# Nanobody designs against a Myxococcales Mov34/MPN/PAD-1 family protein

Target sequence: MEVAEAAVVVDQDDQPTYWHLPKGRTAASIPDSRDLWMVLWSGRERLAGVAHTHPAGVTQPSSTDLVTFEACEDGLGRRLRWWIVTPTEVMLCTHDETDPRGYRCHPDPTPHAWVEPLRRHSWPPKDPPCATHD

Starting nanobody, numbered sequentially along the chain: QVQLVESGGGSVQAGGSLRLSCAASGVTSSINSMGWFRQAPGKQREFVAAISSRGGSTYYADSVKGRFTITRDNAKNTMYLQMDSLKPEDTAVYYCNALRQRTLDEVDDYWGQGTQVTVSS

Modelled complex:
């Protein structure tokens, strides 16, 4: 099993609602899908945000991440929480018009129940990853 | 309180066109996005189309892409769905939806009463 980026959609009750694990994901990238966009639009009133992993441990969003954050927020008409999950850190990124990148990121100490399952999809053990949609 | 009123539904033969309207009242300069959903008998409600608050970004379900066009008139707080090349599969109640976000945690979701669209073969 190879290390790859994984993502999860999180609702306003802090529950994972959709695990985004497309084919073609790598340690440095995760492809879009039509299914992801439809989930975001159908649930946009209860959407809290989206979390994705950075397997290499980079705590800041990439330039591609920033483009994605802005495009998604414009399309949904919503500002969202964007979590970046590394092997050891959880960062929360939110829109901040005063930041030169448009987003400000800070450590998130909240013990989110979806963090460890998301990490397992990104760093699978020898056994199959634990898949949960709870 | 925001209220949404749909109009323009009706019956049409396959291949025909209809134009739906959704007027928002109750005064809100903070409506962030508007969209159309539909529900056919025995099916779950599905997304049809959406338009962002600034009217620059539009999104469509694959089943309607190329046939339906969503537009918005911000001066009238009204959204339109032009439906061309209608198929019997488009038969459903169409619901207008508007979303207002006050904070990251406070999101208001408004729905119209629905308008029936019937496409006969």
């Amino acid at each position: 099993m190879e290390v790859a980026e994984a993502a999860v959609v999180v609702d306003q009750d802090d529950q994972p609602t959709y695990w985004h694990l497309p084919k073609g994901r790598t340690a440095a990238s995760i492809p879009d899908s039509r299914d992801l966009w439809m989930v975001l639009w159908s649930g946009r009133e209860r959407l809290a945000g989206v979390a994705h992993t950075h397997p290499a441990g980079v705590t800041q969003p990439s330039s591609t991440d920033l483009v994605t954050f802005e495009a998604c927020e414009d399309g949904l008409g919503r500002r969202l929480r964007w979590w970046i999950v590394t092997p050891t850190e959880v960062m929360l990124c939110t829109h901040d018009e005063t930041d030169p990148r448009g987003y400000r990121c800070h450590p998130d100490p909240t013990p989110h129940a979806w963090v460890e399952p998301l990490r397992r999809h990104s760093w699978p053990p020898k056994d199959p990853p634990c898949a949960t949609h709870d | 309180q925001v209220q949404l009123v749909e109009s323009g539904g009706g019956s049409v033969q396959a291949g025909g066109s209809l134009r739906l309207s959704c007027a928002a009242s109750g005064v809100t300069s903070s409506i962030n996005s508007m969209g159309w959903f539909r529900q056919a008998p025995g099916k779950q409600r599905e997304f049809v189309a959406a338009i962002s608050s600034r009217g620059g970004s539009t999104y469509y379900a694959d089943s309607v892409k190329g046939r339906f066009t969503i537009t918005r008139d911000n001066a009238k707080n009204t959204m339109y769905l032009q439906m061309d090349s209608l198929k019997p599969e488009d038969t459903a109640v169409y619901y207008c939806n508007a979303l207002r976000q006050r904070t990251l945690d406070e999101v208001d979701d408004y729905w119209g009463q629905g308008t029936q669209v019937t496409v006969s073969s």

Every structure and outcome here reflects a computed prediction of the interface, and none was measured at the bench.

## Design 1: A50E + N97D

A50E + N97D scored below the starting sequence. In the parent, A50 in CDR2 had rested against target W41, and N97 in CDR3 had hydrogen-bonded to target R44. The variant could not be placed reliably on the target. A charged glutamate may have suited the tryptophan face poorly, though the two substitutions were not separated.

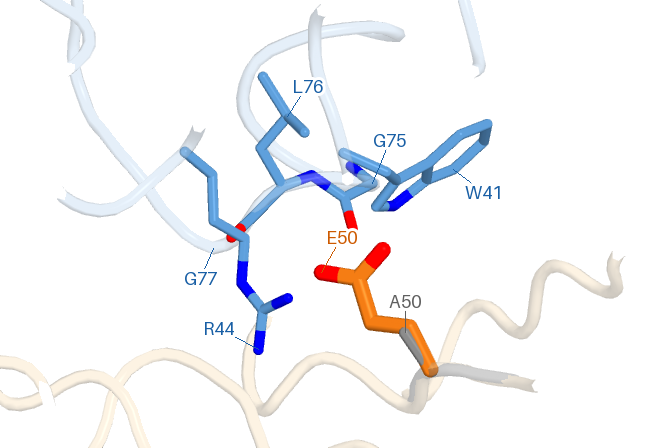
A50E laid onto the parent's pose near target W41 and R44, with the old side chain gray, the new one orange and target residues blue. Throughout, dashed lines are the polar contacts of just the one model drawn; the discussion ignores those that don't recur across predictions.

## Design 2: Y59L + Q101W

This pair scored far below the parent sequence. Y59 in CDR2 had lain against target W41 and G75, while Q101 in CDR3 had touched target R78 and hydrogen-bonded to the backbone of R79. No dependable pose emerged. Losing an aromatic ring at one site or replacing a flexible amide with a bulky ring at the other could have been responsible.

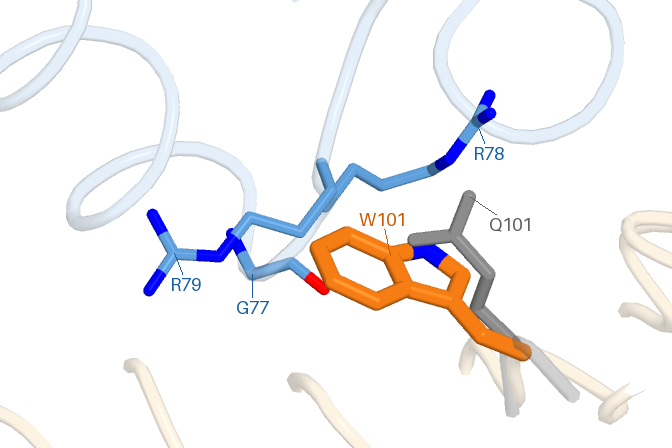
Q101W laid onto the parent's pose beside target G77, R78 and R79.

## Design 3: Q101E

Q101E alone also scored far below the parent, and its binding mode was uncertain. A negative charge might seem suited to target R78 and R79, but the glutamine's hydrogen bond had been to the backbone. Glutamate keeps the shape while lacking the amide's hydrogen-bond donor, which may have mattered more than charge.

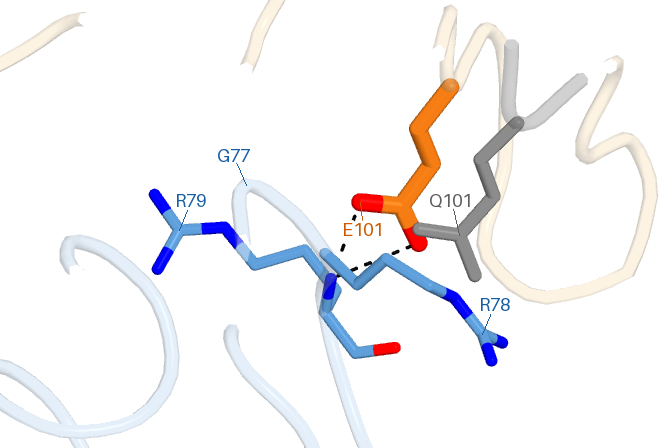
Q101E with target G77, R78 and R79.

## Design 4: S33M

With S33M, the design scored far below the parent. S33 in CDR1 had hydrogen-bonded to target R44 and the backbone of L76, and the methionine variant found no convincing placement. The longer side chain probably needed more room than this site offered.

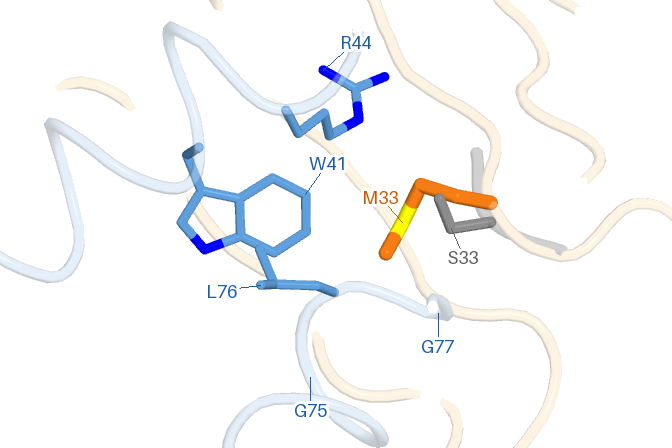
S33M among target W41, R44 and L76.

## Design 5: Y59H + L99Y

Y59H + L99Y scored well below the parent, a large drop that left the pose unresolved. L99 in CDR3 had nestled against target R44, E45 and R78. Tyrosine may have been too large there, while histidine at binder position 59 offered a smaller, more polar ring to target W41 and G75. Their shares of the loss were unknown.

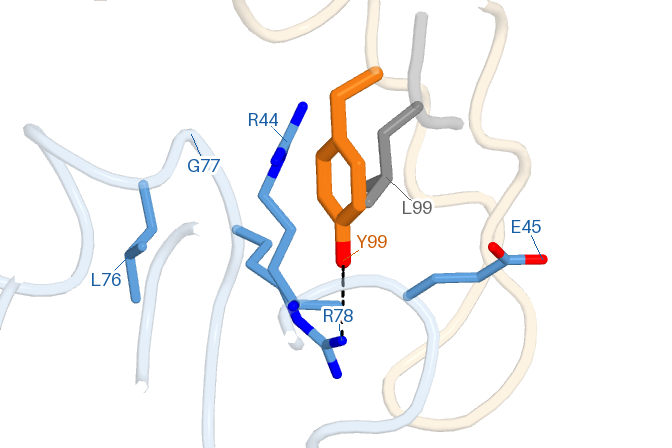
L99Y near target R44, E45 and R78.

## Design 6: L99W

On its own, L99W scored far below the parent, again without a trustworthy pose. Together with the tyrosine variant, this suggested that the space between target R44, E45 and R78 accommodated leucine more readily than a large aromatic ring.

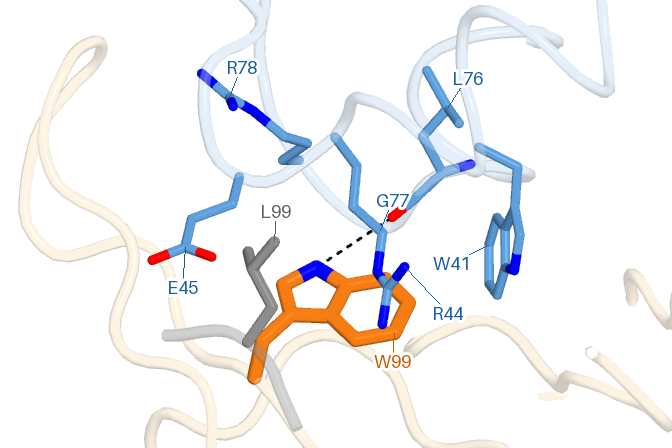
L99W surrounded by target R44, E45 and R78.

## Design 7: Y59V + D109Y

The Y59V + D109Y design scored far below the parent and could not be positioned with confidence. D109 in CDR3 had touched target E45, placing two negative charges close together. Tyrosine removed that pairing, but any benefit may have been masked by its bulk or by valine's shorter reach toward target W41 and G75.

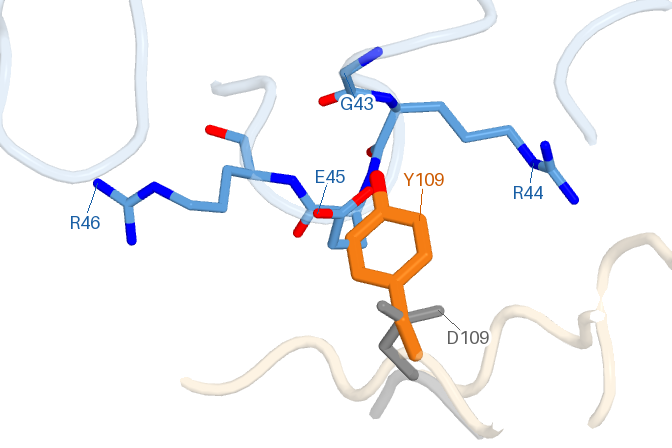
D109Y laid onto the parent's pose near target R44, E45 and R46.

## Design 8: S33D + M34E

Two acidic substitutions in CDR1, S33D + M34E, scored far below the parent. S33 had bonded to target R44 and L76, whereas M34 had only grazed R44. Despite that nearby positive charge, no reliable complex formed in the prediction. Position 34 usually points into a nanobody's core, so glutamate may also have disturbed the fold.

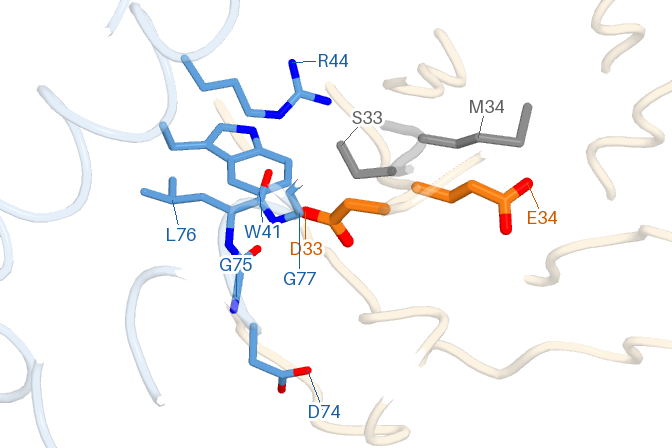
S33D + M34E with target W41, R44, D74 and L76.

## Design 9: Q101N

Even the conservative Q101N scored far below the parent, with no settled pose. Asparagine retains the amide but is one carbon shorter, and perhaps could not reach the backbone of target R79 while lying along R78. Taken together, the substitutions here suggested that both glutamine's length and its amide mattered.

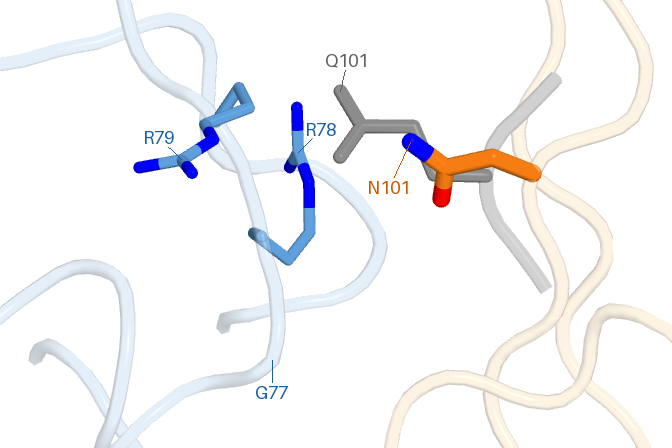
Q101N laid onto the parent's pose beside target R78 and R79.

## Design 10: N32T + G55R

N32T + G55R scored far above the parent. In CDR1, T32 kept the asparagine's contact with target G77 and added a hydrogen bond to its backbone. In CDR2, where G55 had made no consistent contact, R55 lay against target E70 and D74 and formed a salt bridge with E70. A long, positive side chain plausibly suited this acidic helical patch, although neither substitution was tested alone.

Elsewhere, binder Y59 gained a hydrogen bond to target D74, and binder R54 came close to the like-charged target R79. Binder S33 lost its bond to target L76, and framework F47 lost contact with target M38. This design became the parent sequence.

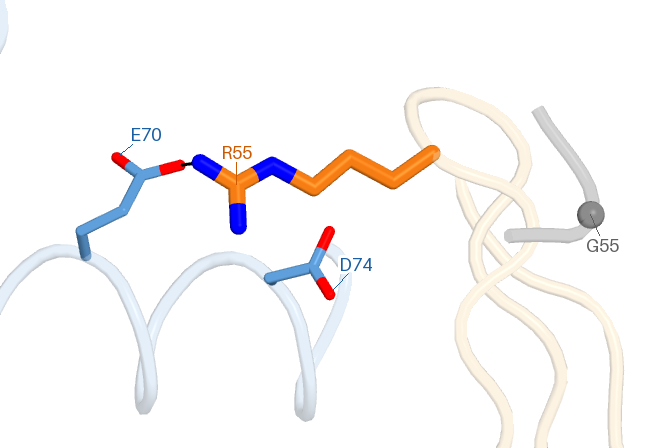
G55R beside target E70 and D74, with the old binder laid onto the new pose.

## Design 11: N97L + L104N

N97L + L104N scored far below the new parent, and its placement was unreliable. In CDR3, N97 had hydrogen-bonded to target R44. L104 had lain across target R79, L80 and R81, with backbone hydrogen bonds to Q12 and R78. The swap removed a polar group at the first site and a nonpolar surface at the second, and either could explain the drop.

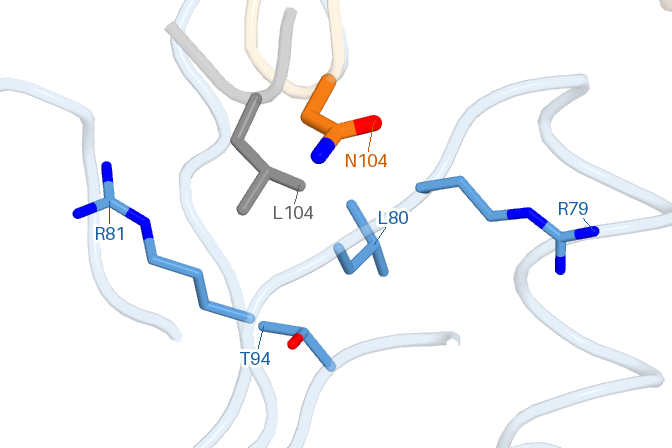
L104N near target R79, L80, R81 and T94.

## Design 12: S33V

S33V scored about level with the parent. The serine's hydrogen bond to target R44 gave way to a valine contact with target G77. Binder D109 gained a salt bridge with target R44, and binder D105 a backbone hydrogen bond to target Q12. Meanwhile, binder L99 and Q101 lost their packing against target R78 and R79, respectively.

The hydroxyl therefore seemed dispensable in this parent, where a compact, uncharged side chain sufficed. The substitution was not carried forward.

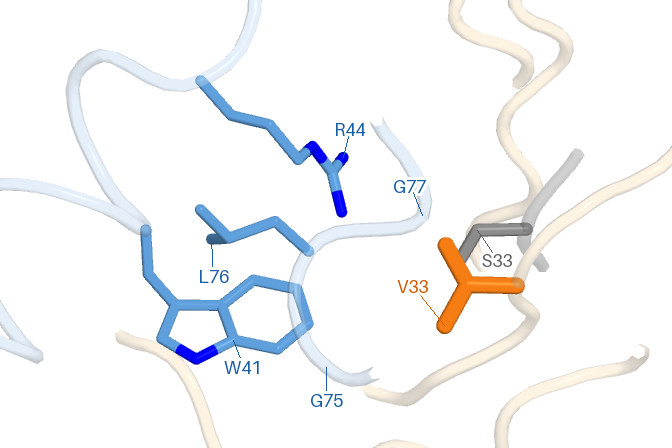
S33V near target R44, L76 and G77.

## Design 13: S53M

S53M scored above the parent. Neither serine nor methionine at this CDR2 position made a lasting contact with the target, and the neighboring binder R54 lost a salt bridge with target D74. The contacts did not explain the gain. S53M was kept in the parent sequence.

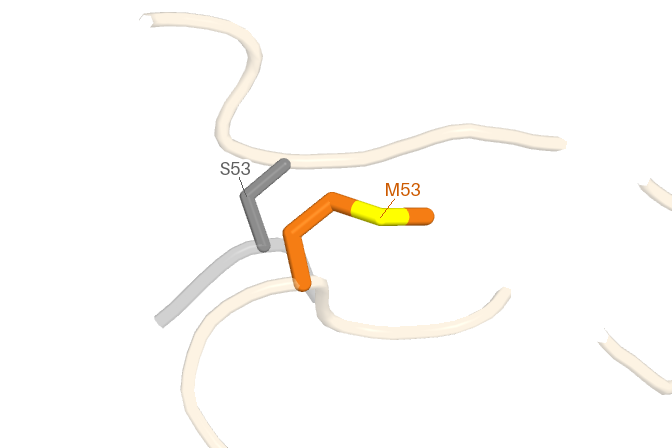
S53M, with no target residue close enough to be drawn.

## Design 14: N97W

The N97W design scored far below the parent and yielded no credible pose. Tryptophan replaced the small amide that had hydrogen-bonded to target R44, and may have crowded the site. Aspartate and leucine here had also appeared in lower-scoring designs, but only tryptophan was tested alone.

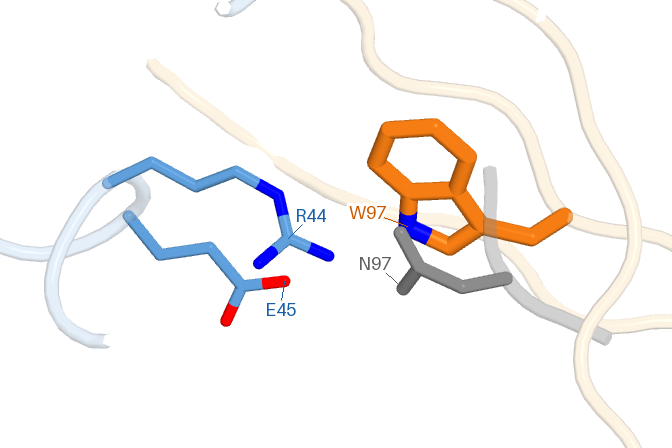
N97W beside target R44 and E45.

## Design 15: T103S

T103S scored roughly the same as the parent. Neither side chain at this CDR3 position engaged the target consistently, so losing a methyl group probably mattered little. The parent was retained.

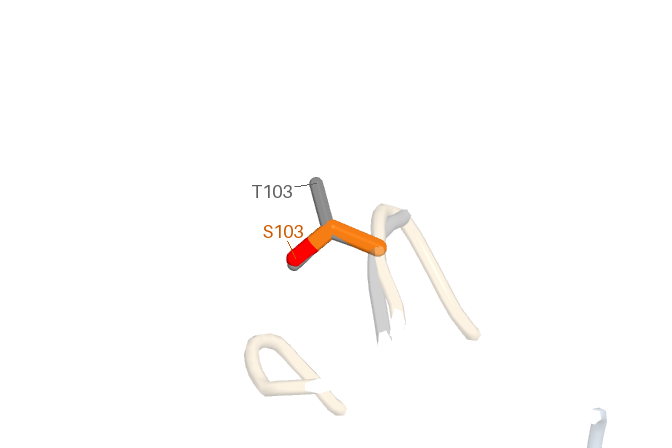
T103S, with no target residue near enough to be drawn.

## The resulting sequence

The best design, from Design 13, carried N32T + S53M + G55R. It scored far above the start, and its predicted interface was moderately confident.

Final nanobody: QVQLVESGGGSVQAGGSLRLSCAASGVTSSITSMGWFRQAPGKQREFVAAISMRRGSTYYADSVKGRFTITRDNAKNTMYLQMDSLKPEDTAVYYCNALRQRTLDEVDDYWGQGTQVTVSS

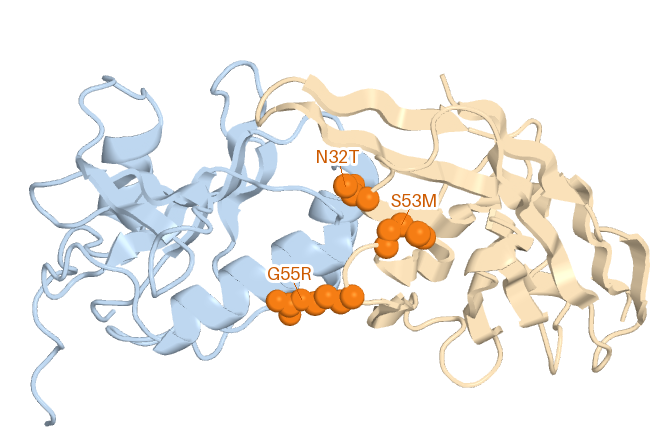
The whole final complex, with the target pale blue, the binder pale orange and side chains that differ from the start as orange spheres.

## What the predictions favored

On the target's helical surface, the predictions favored a long, positive residue at binder position 55 against target E70 and D74, introduced together with a threonine at 32 that bonded to target G77. Binder S52, S57 and Y59 supplied hydroxyls to target D74, while binder F47 and A50 covered target W41. Every design that replaced Y59 scored lower, though each carried a second substitution. Methionine was preferred to serine at binder position 53, for no evident reason.

Along the target's arginine-rich loops, the predictions favored a close fit: a compact, uncharged residue at binder position 33, asparagine at 97, leucine at 99 and glutamine at 101. Binder L104 added nonpolar contact with target R79 through R81, and binder D105 paired with target R81.

The predictions argued against bulky replacements at binder positions 33, 97, 99 and 101, and against shortening Q101. They also discouraged adding acidic residues merely because target arginines lay nearby, since every design that did so scored below its parent.